# Minibinder substitutions against Brevibacterium SecB

The target was the preprotein translocase subunit SecB from Brevibacterium.

Target sequence: MTFEGDDPLDEVRALIDQVQLESVEFHEVSARRFDSGSDGEDGEISIEVQIREGSGGFGVRLIATAEVAIGEAVVSVAGEYSMSEGADPSSRTIKQFVNEVAVMTVLPYLREGMTTITAKVFGKALYIPIIPRGDIAVELDDEDAVRGDAQV

Starting binder sequence: SEEEYTVEIKIVEGDDGKTYLVIRVYDKDGNLVGYIRRNLDDEENKLWETLLIIFIKNGKIILRLKVRQ

Predicted complex (target, then binder):
Amino acid sequence: MTFEGDDPLDEVRALIDQVQLESVEFHEVSARRFDSGSDGEDGEISIEVQIREGSGGFGVRLIATAEVAIGEAVVSVAGEYSMSEGADPSSRTIKQFVNEVAVMTVLPYLREGMTTITAKVFGKALYIPIIPRGDIAVELDDEDAVRGDAQV
Amino acid sequence: SEEEYTVEIKIVEGDDGKTYLVIRVYDKDGNLVGYIRRNLDDEENKLWETLLIIFIKNGKIILRLKVRQ
């Protein structure tokens, strides 16, 4: 059993002291009602989790896409984080921060955006459900595999 | 996940003349349970790496796809 000093959460806690959330930015809020669409059976919502690493910071973007009988909608929201001078977390630590902190920070904005635009354009709000912490979690680097897979 | 799904992957030209990657995910009964459309010509999209896609149907998460790169 690993001693707590090697706990991955200790690395995330240290990172929290070195980052600031600078903004939450909507990158897209769009919807289209189909001419022949009807209020039929419920469709599907997908959520993408994306990371953009850069000099001095990183971004976490959630993109919700709805495709249902009545129409389609897209909401894209990014949380932008800055890091203190000298901070240089590994990609693994950034992904752990994403899983433990950033997804839960951005998700309510994503939910509000989807609900609002679909209520306006479809006349019926589509609802991203409550998602417990940990249910949206990206893979950390130690499970990487080299193969040709579908890029999204 | 251990569920059986069919993944349809296409590269299409949109009405704007740009190239898109379209992914559709179907369950074993043929119902569409997932949809992604990504502009391959968009330089900003190249900056963002997708690591996870989740699919929600009838208010519940039904599938998690972990995406490489």

All structures and effects on binding came from computational prediction, and none was measured.

## E49→S and I53→V

In the first trial, E49→S with I53→V appeared to have no effect on predicted binding. Both positions lay in the binder's fourth strand, which paired with the target's I45–I51 strand. S49 kept the backbone hydrogen bond to target I51, which did not require glutamate. The shorter V53 only grazed target I47 and E48, where isoleucine had packed against E48. The starting design remained the parent, meaning the best design so far.

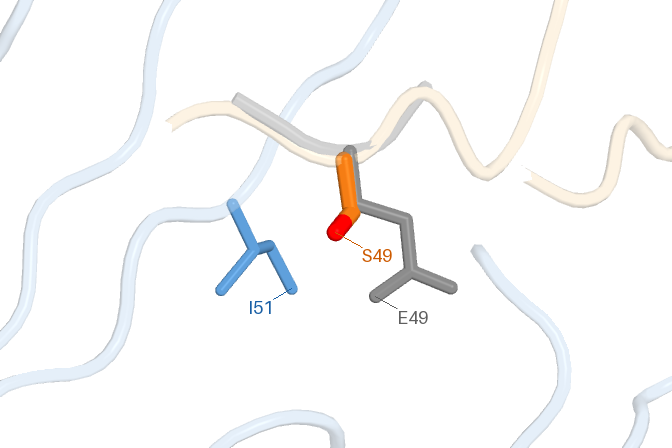
E49→S beside target I51, with the old side chain in gray, the new one in orange and target residues in blue. These views use one predicted model apiece and draw its polar contacts as dashes; the discussion ignores those that don't recur across predictions.

## L47→G, E49→S and T50→I

The variant with L47→G, E49→S and T50→I was predicted to bind better. Glycine at loop position 47 gave up leucine's packing on target R52, and S49 kept its backbone bond. In the pairing strand, T50 had hydrogen-bonded to target E48 and Q50, whereas I50 simply packed on Q50. Binder E44 also gained a backbone hydrogen bond to target R61. Isoleucine favors strands and glycine permits tight turns, so either could have helped. All three substitutions entered the parent.

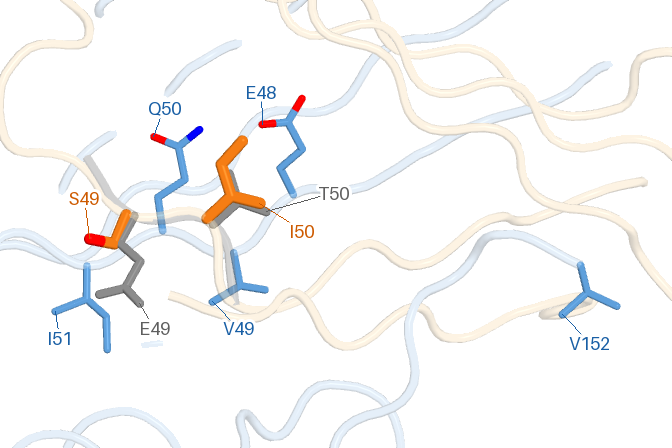
T50→I and E49→S with target E48, V49, Q50, I51 and V152.

## R38→Y, I56→W and G59→Q

Edited by R38→Y, I56→W and G59→Q, the binder was expected to bind far less strongly. No reliable pose emerged, so only the old contacts offered clues. R38, in the third strand, had formed a salt bridge with target E48 that tyrosine could not make. I56 had ended the strand pairing among target I45, I47 and P129, where tryptophan may have been too bulky. Loop residue G59 had sat just within reach of target P129. The parent was kept.

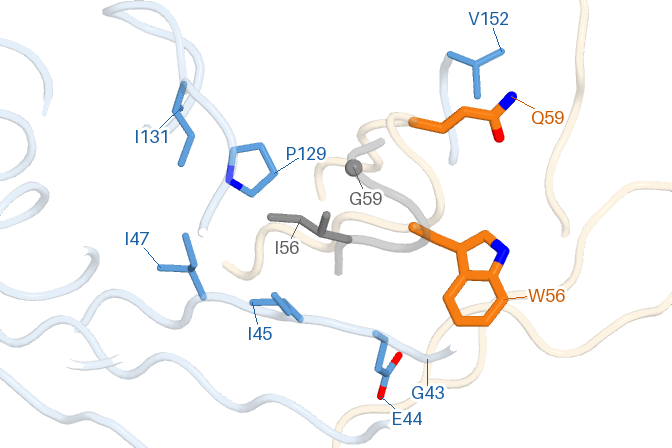
I56→W and G59→Q with target G43, E44, I45, I47, P129, I131 and V152.

## V33→K and K57→Q

Together, V33→K and K57→Q tended to leave predicted binding alone. Position 33, in the third strand, only brushed target E44 before and after, and position 57, in the fourth, did likewise with target G43 and E44. Neither lysine formed a salt bridge, which probably explained why moving the charge mattered little. Neither substitution was retained.

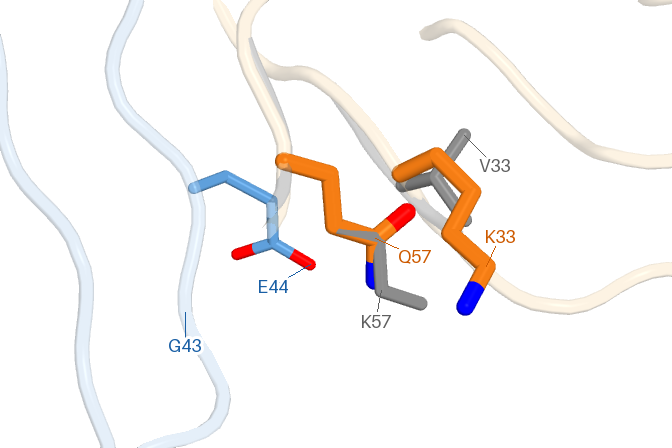
K57→Q and V33→K near target G43 and E44.

## L52→F, F55→Y and R68→K

After L52→F, F55→Y and R68→K, the modelled binder held the target more loosely than the parent did. L52, in the pairing strand, had packed on target V49 and I136. Phenylalanine kept V49 but met N99 in place of I136, and the pose shifted. Y55 still packed on target S46, while K68, near the binder's end, gained contacts with target L140 and D141. Binder L51 lost target V138 and binder I54 lost target I136, suggesting that the ring disturbed the hydrophobic packing. The parent stayed.

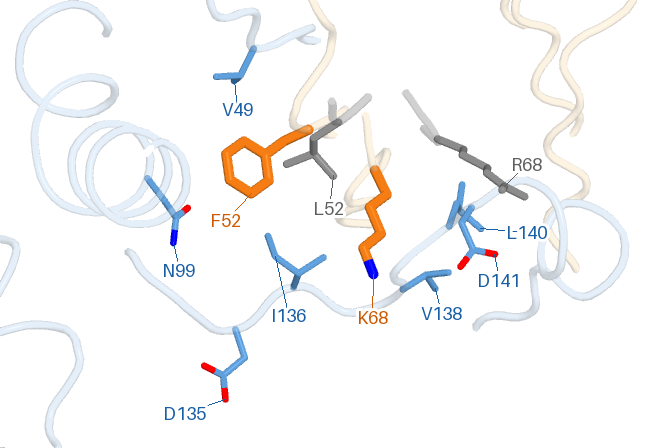
L52→F and R68→K with target V49, N99, D135, I136, V138, L140 and D141.

## S49→W and K66→R

Given S49→W and K66→R, the expected binding was essentially unaltered. Tryptophan made the same backbone bond to target I51 as serine and added no packing, so this side chain probably faced away from the target. In the fifth strand, R66 preserved lysine's salt bridge with target E139 and also packed against it, without evident benefit. The pair was not adopted.

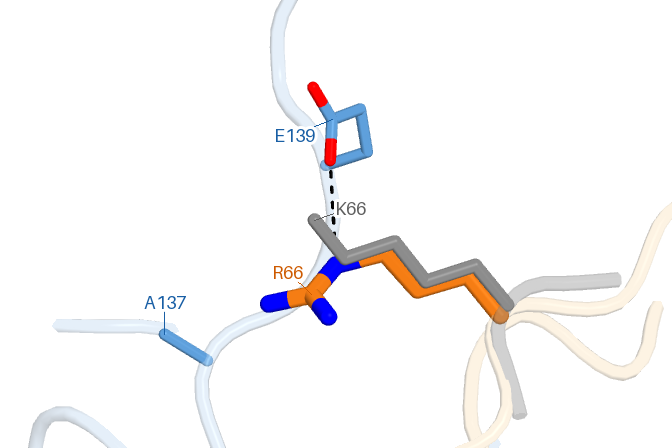
K66→R beside target A137 and E139.

## I9→F, G47→L and I61→V

The combination of I9→F, G47→L and I61→V appeared to impair predicted binding severely. The variant could not be placed on the target with confidence. I9, in the first strand, had made no consistent target contact, so phenylalanine may have upset the binder's own fold. Valine shortened a fifth-strand side chain that had packed on target D135. G47→L restored the starting loop residue, which made it an unlikely sole cause. The parent was unchanged.

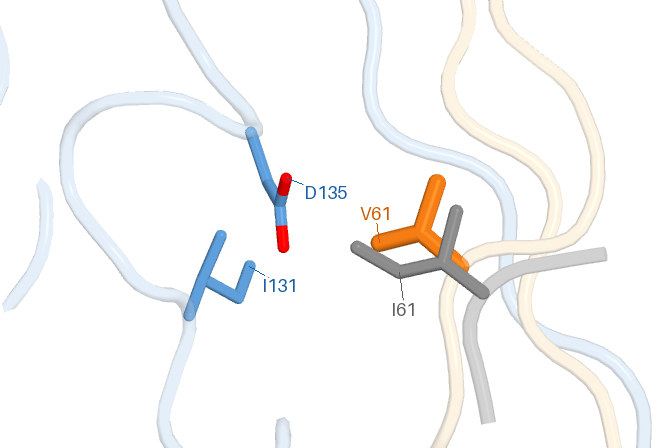
I61→V near target I131 and D135, with the variant laid onto the parent's pose.

## V7→Y, Y35→A and K66→E

The V7→Y, Y35→A and K66→E variant was computed to bind about as well as the parent. First-strand position 7 stayed clear of the target, and A35, in the third strand, lost tyrosine's packing on target E67. E66 replaced the salt bridge to target E139 with a like-charge pairing, but hydrogen-bonded to that residue's backbone and packed on it and V138. Binder L52 and I54 also gained packing. The salt bridge was apparently dispensable, or its loss was offset. Nothing was carried forward.

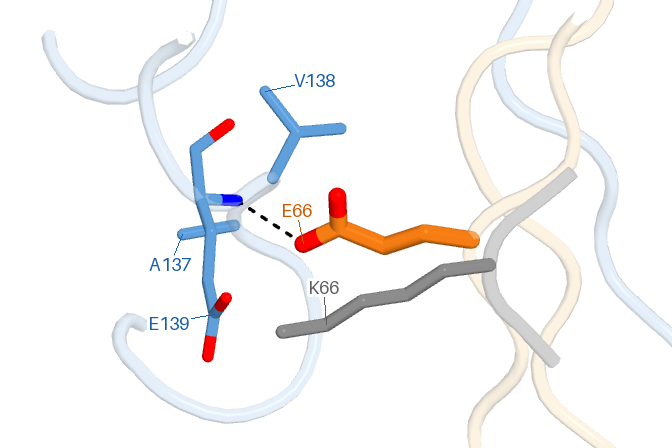
K66→E with target A137, V138 and E139.

## F55→V and I61→Q

With F55→V and I61→Q, the binder was predicted to bind much less strongly. F55 had lain against target S46 on the paired strand, which valine hardly reached. I61 had packed on the target's helical D135, and polar glutamine made only marginal contact there. Binder I53, I56 and R64 also lost packing, on target E48, I45 and D135 respectively. Substantial nonpolar side chains seemed to support this region, although the trial did not separate the two positions. The parent was retained.

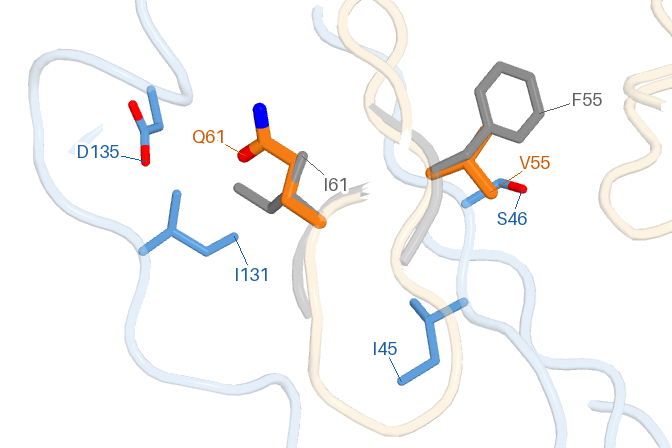
I61→Q and F55→V with target I45, S46, I131 and D135.

## V33→K, G47→Y and G59→M

V33→K, G47→Y and G59→M together worsened modelled binding sharply. Unlike glycine, Y47 packed widely, on target H27, Q50, I51, R52 and R61, and hydrogen-bonded to E80. However, the pose shifted, binder W48 lost its packing on target Q50, and binder E44 lost its bond to target R61. M59 only skimmed target Q151 and V152, and K33 had no stable contact. Since V33→K had been tolerated earlier, replacing one or both loop glycines was the likelier cause. The variant was dropped.

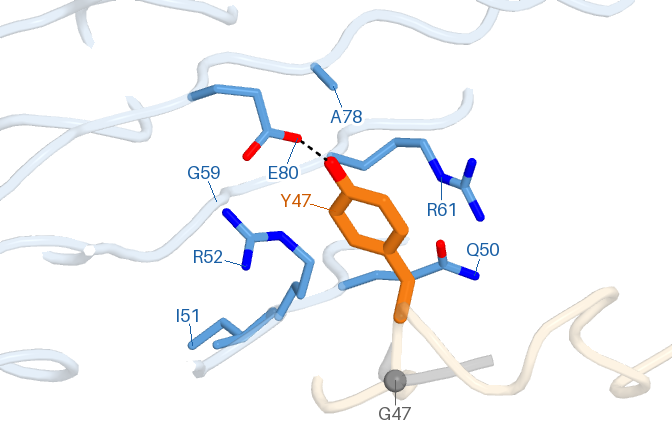
G47→Y with target Q50, I51, R52, G59, R61, A78 and E80, with the parent laid onto the new pose.

## T6→L and N45→Y

After T6→L and N45→Y, the binder's predicted hold was far looser than the parent's. First-strand position 6 had no lasting target contact with either residue. Loop residue N45 had hydrogen-bonded to target R61, whereas tyrosine merely grazed target Q50. Binder E44 also lost its bond to R61, and binder I36 and I53 came off target E48. This suggested that the small polar asparagine helped seat the loop. The parent stayed in place.

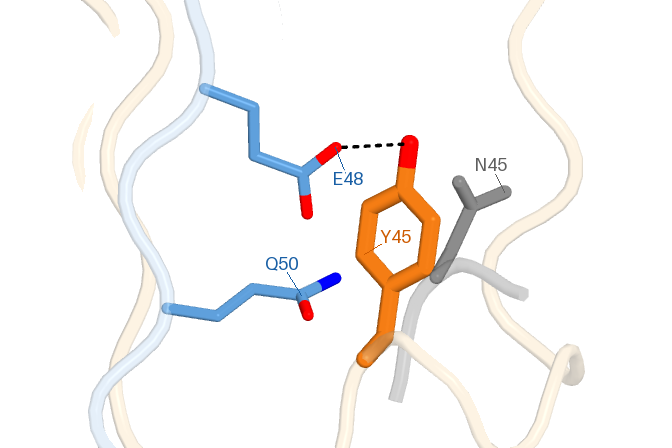
N45→Y near target E48 and Q50, with the parent laid onto the new pose.

## I50→T and K57→Q

Given I50→T and K57→Q, the expected binding was diminished. Threonine regained its hydrogen bonds to target E48 and Q50, but I50's packing on Q50 disappeared, as did that of binder I36 and I53 on E48. Q57 remained peripheral, near target E44. Because K57→Q had been tolerated before, the result pointed to position 50, where nonpolar packing seemed worth more than hydrogen bonds that competed with water. The parent kept I50 and K57.

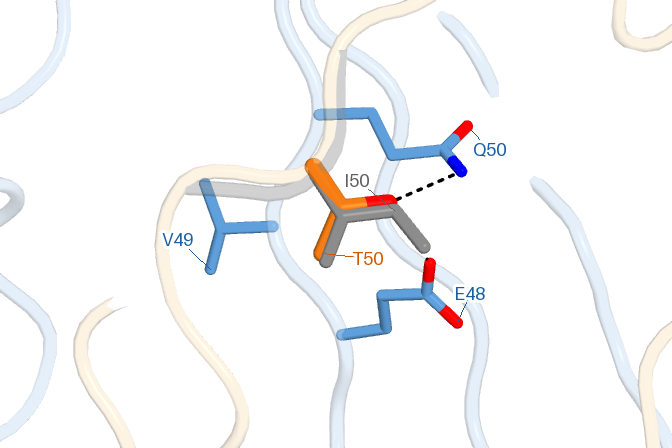
I50→T beside target E48, V49 and Q50.

## E44→L and K66→P

E44→L with K66→P appeared to improve predicted binding. Loop residue L44 kept the backbone hydrogen bond to target R61 while removing a negative charge from a binder facing an acidic target. P66 exchanged the salt bridge with target E139 for packing on E139 and A145 and a backbone bond to V146. Proline may have stiffened the end of the fifth strand against the target's tail, but neither substitution was tested alone. Both joined the parent.

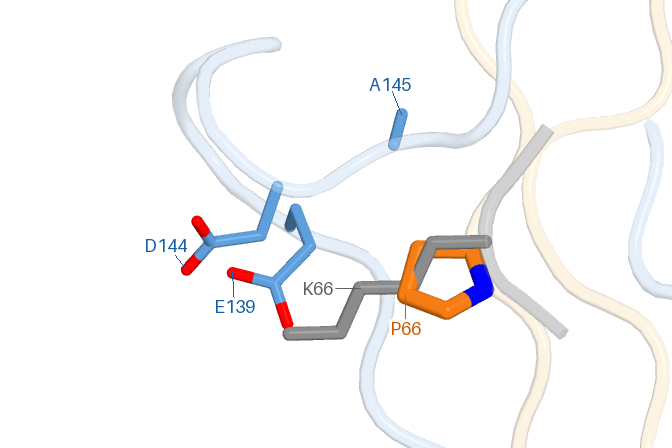
K66→P with target E139, D144 and A145.

## I11→K and I53→V

The variant carrying I11→K and I53→V was also predicted to bind better. First-strand I11 had only brushed target D149, and lysine made no persistent contact. V53 packed on target E48 just as isoleucine had. The contacts did not explain the gain, although added positive charge may have suited the acidic target. I53→V had brought no gain in the first trial, with a different parent and partner. Both substitutions were carried forward.

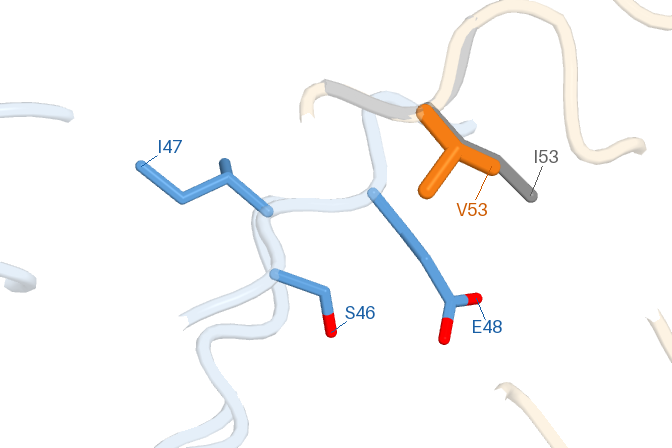
I53→V beside target S46, I47 and E48.

## N58→D and R64→V

Edited by N58→D and R64→V, the binder was expected to bind about as strongly as the parent. Fifth-strand R64 had hydrogen-bonded to the backbone of target D135 and A137 and formed a salt bridge with E139, while valine scarcely reached D135. Loop residue D58 packed on target D42 despite their like charges and made a backbone bond to G43. Binder K57 also gained a salt bridge with target E44. These gains may have balanced the loss of arginine. The parent was kept.

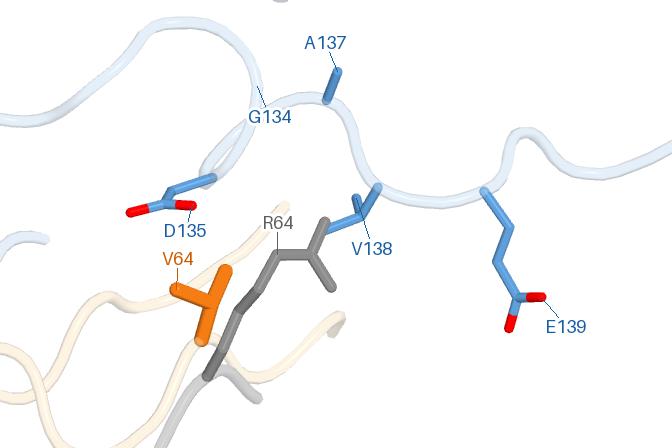
R64→V with target G134, D135, A137, V138 and E139.

## L32→F and L52→F

L32→F with L52→F tended to worsen predicted binding. Loop position 32 went from slight contact with target E44 to no consistent contact. F52 kept its backbone bond and packing with target V49, but traded I136 and A137 for V103. Binder I54 again lost target I136, and V53 lost target E48. The recurrence suggested that leucine fitted this site better than an aromatic ring, though F52 was never tested alone. Neither substitution was kept.

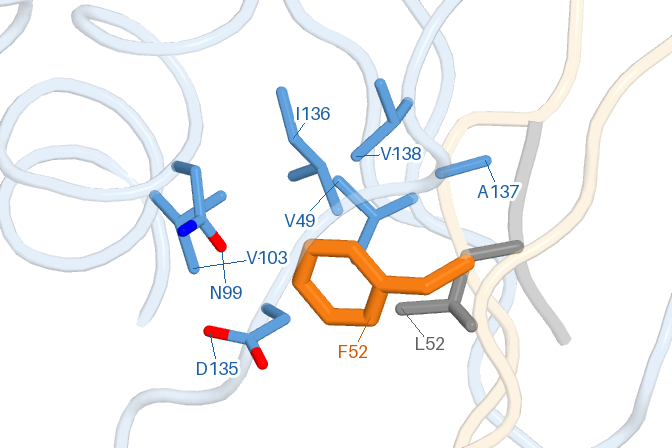
L52→F with target V49, N99, V103, D135, I136, A137 and V138.

## The final design and the target's preferences

The best design carried I11→K, E44→L, L47→G, E49→S, T50→I, I53→V and K66→P. It was predicted to bind far better than the starting binder, with a confidently modelled interface.

Final binder sequence: SEEEYTVEIKKVEGDDGKTYLVIRVYDKDGNLVGYIRRNLDDELNKGWSILLVIFIKNGKIILRLPVRQ

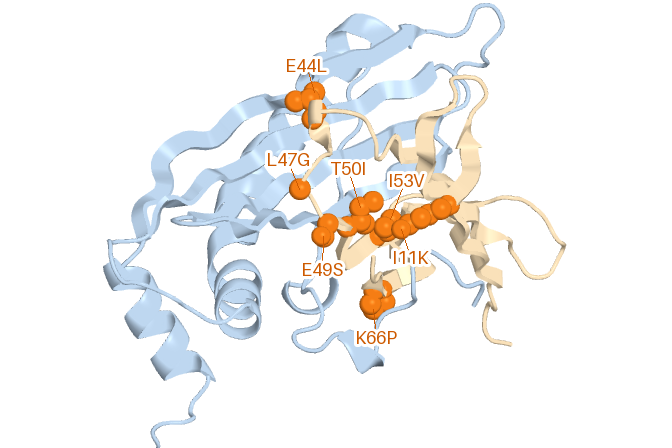
The final complex, with the target in pale blue, the binder in pale orange and side chains that differ from the start as orange spheres.

The predictions favored a binder whose residues 49–56 paired with the target's I45–I51 strand and carried mostly nonpolar side chains. Binder L51, L52, I54 and I56 covered target I45, V49, I51, P129, I136 and V138. Isoleucine was preferred to threonine at 50, valine or isoleucine served at 53, and F55 and I61 packed on target S46 and D135.

In the preceding loop, binder W48 lay across target Q50–R52 and G59–R61, though it was never varied. Binder N45 and the backbone at 44 bonded to target R61, and R38 paired with target E48. Positions 33, 49 and 57 were permissive, the salt bridges from 64 and 66 seemed replaceable, and proline suited 66.

The predictions argued against aromatic rings at 45, 52 and 56, replacing the glycines at 47 and 59, removing R38, shrinking F55, and shortening I61 or making it polar. Each of these warnings came from combined substitutions and so remained an inference.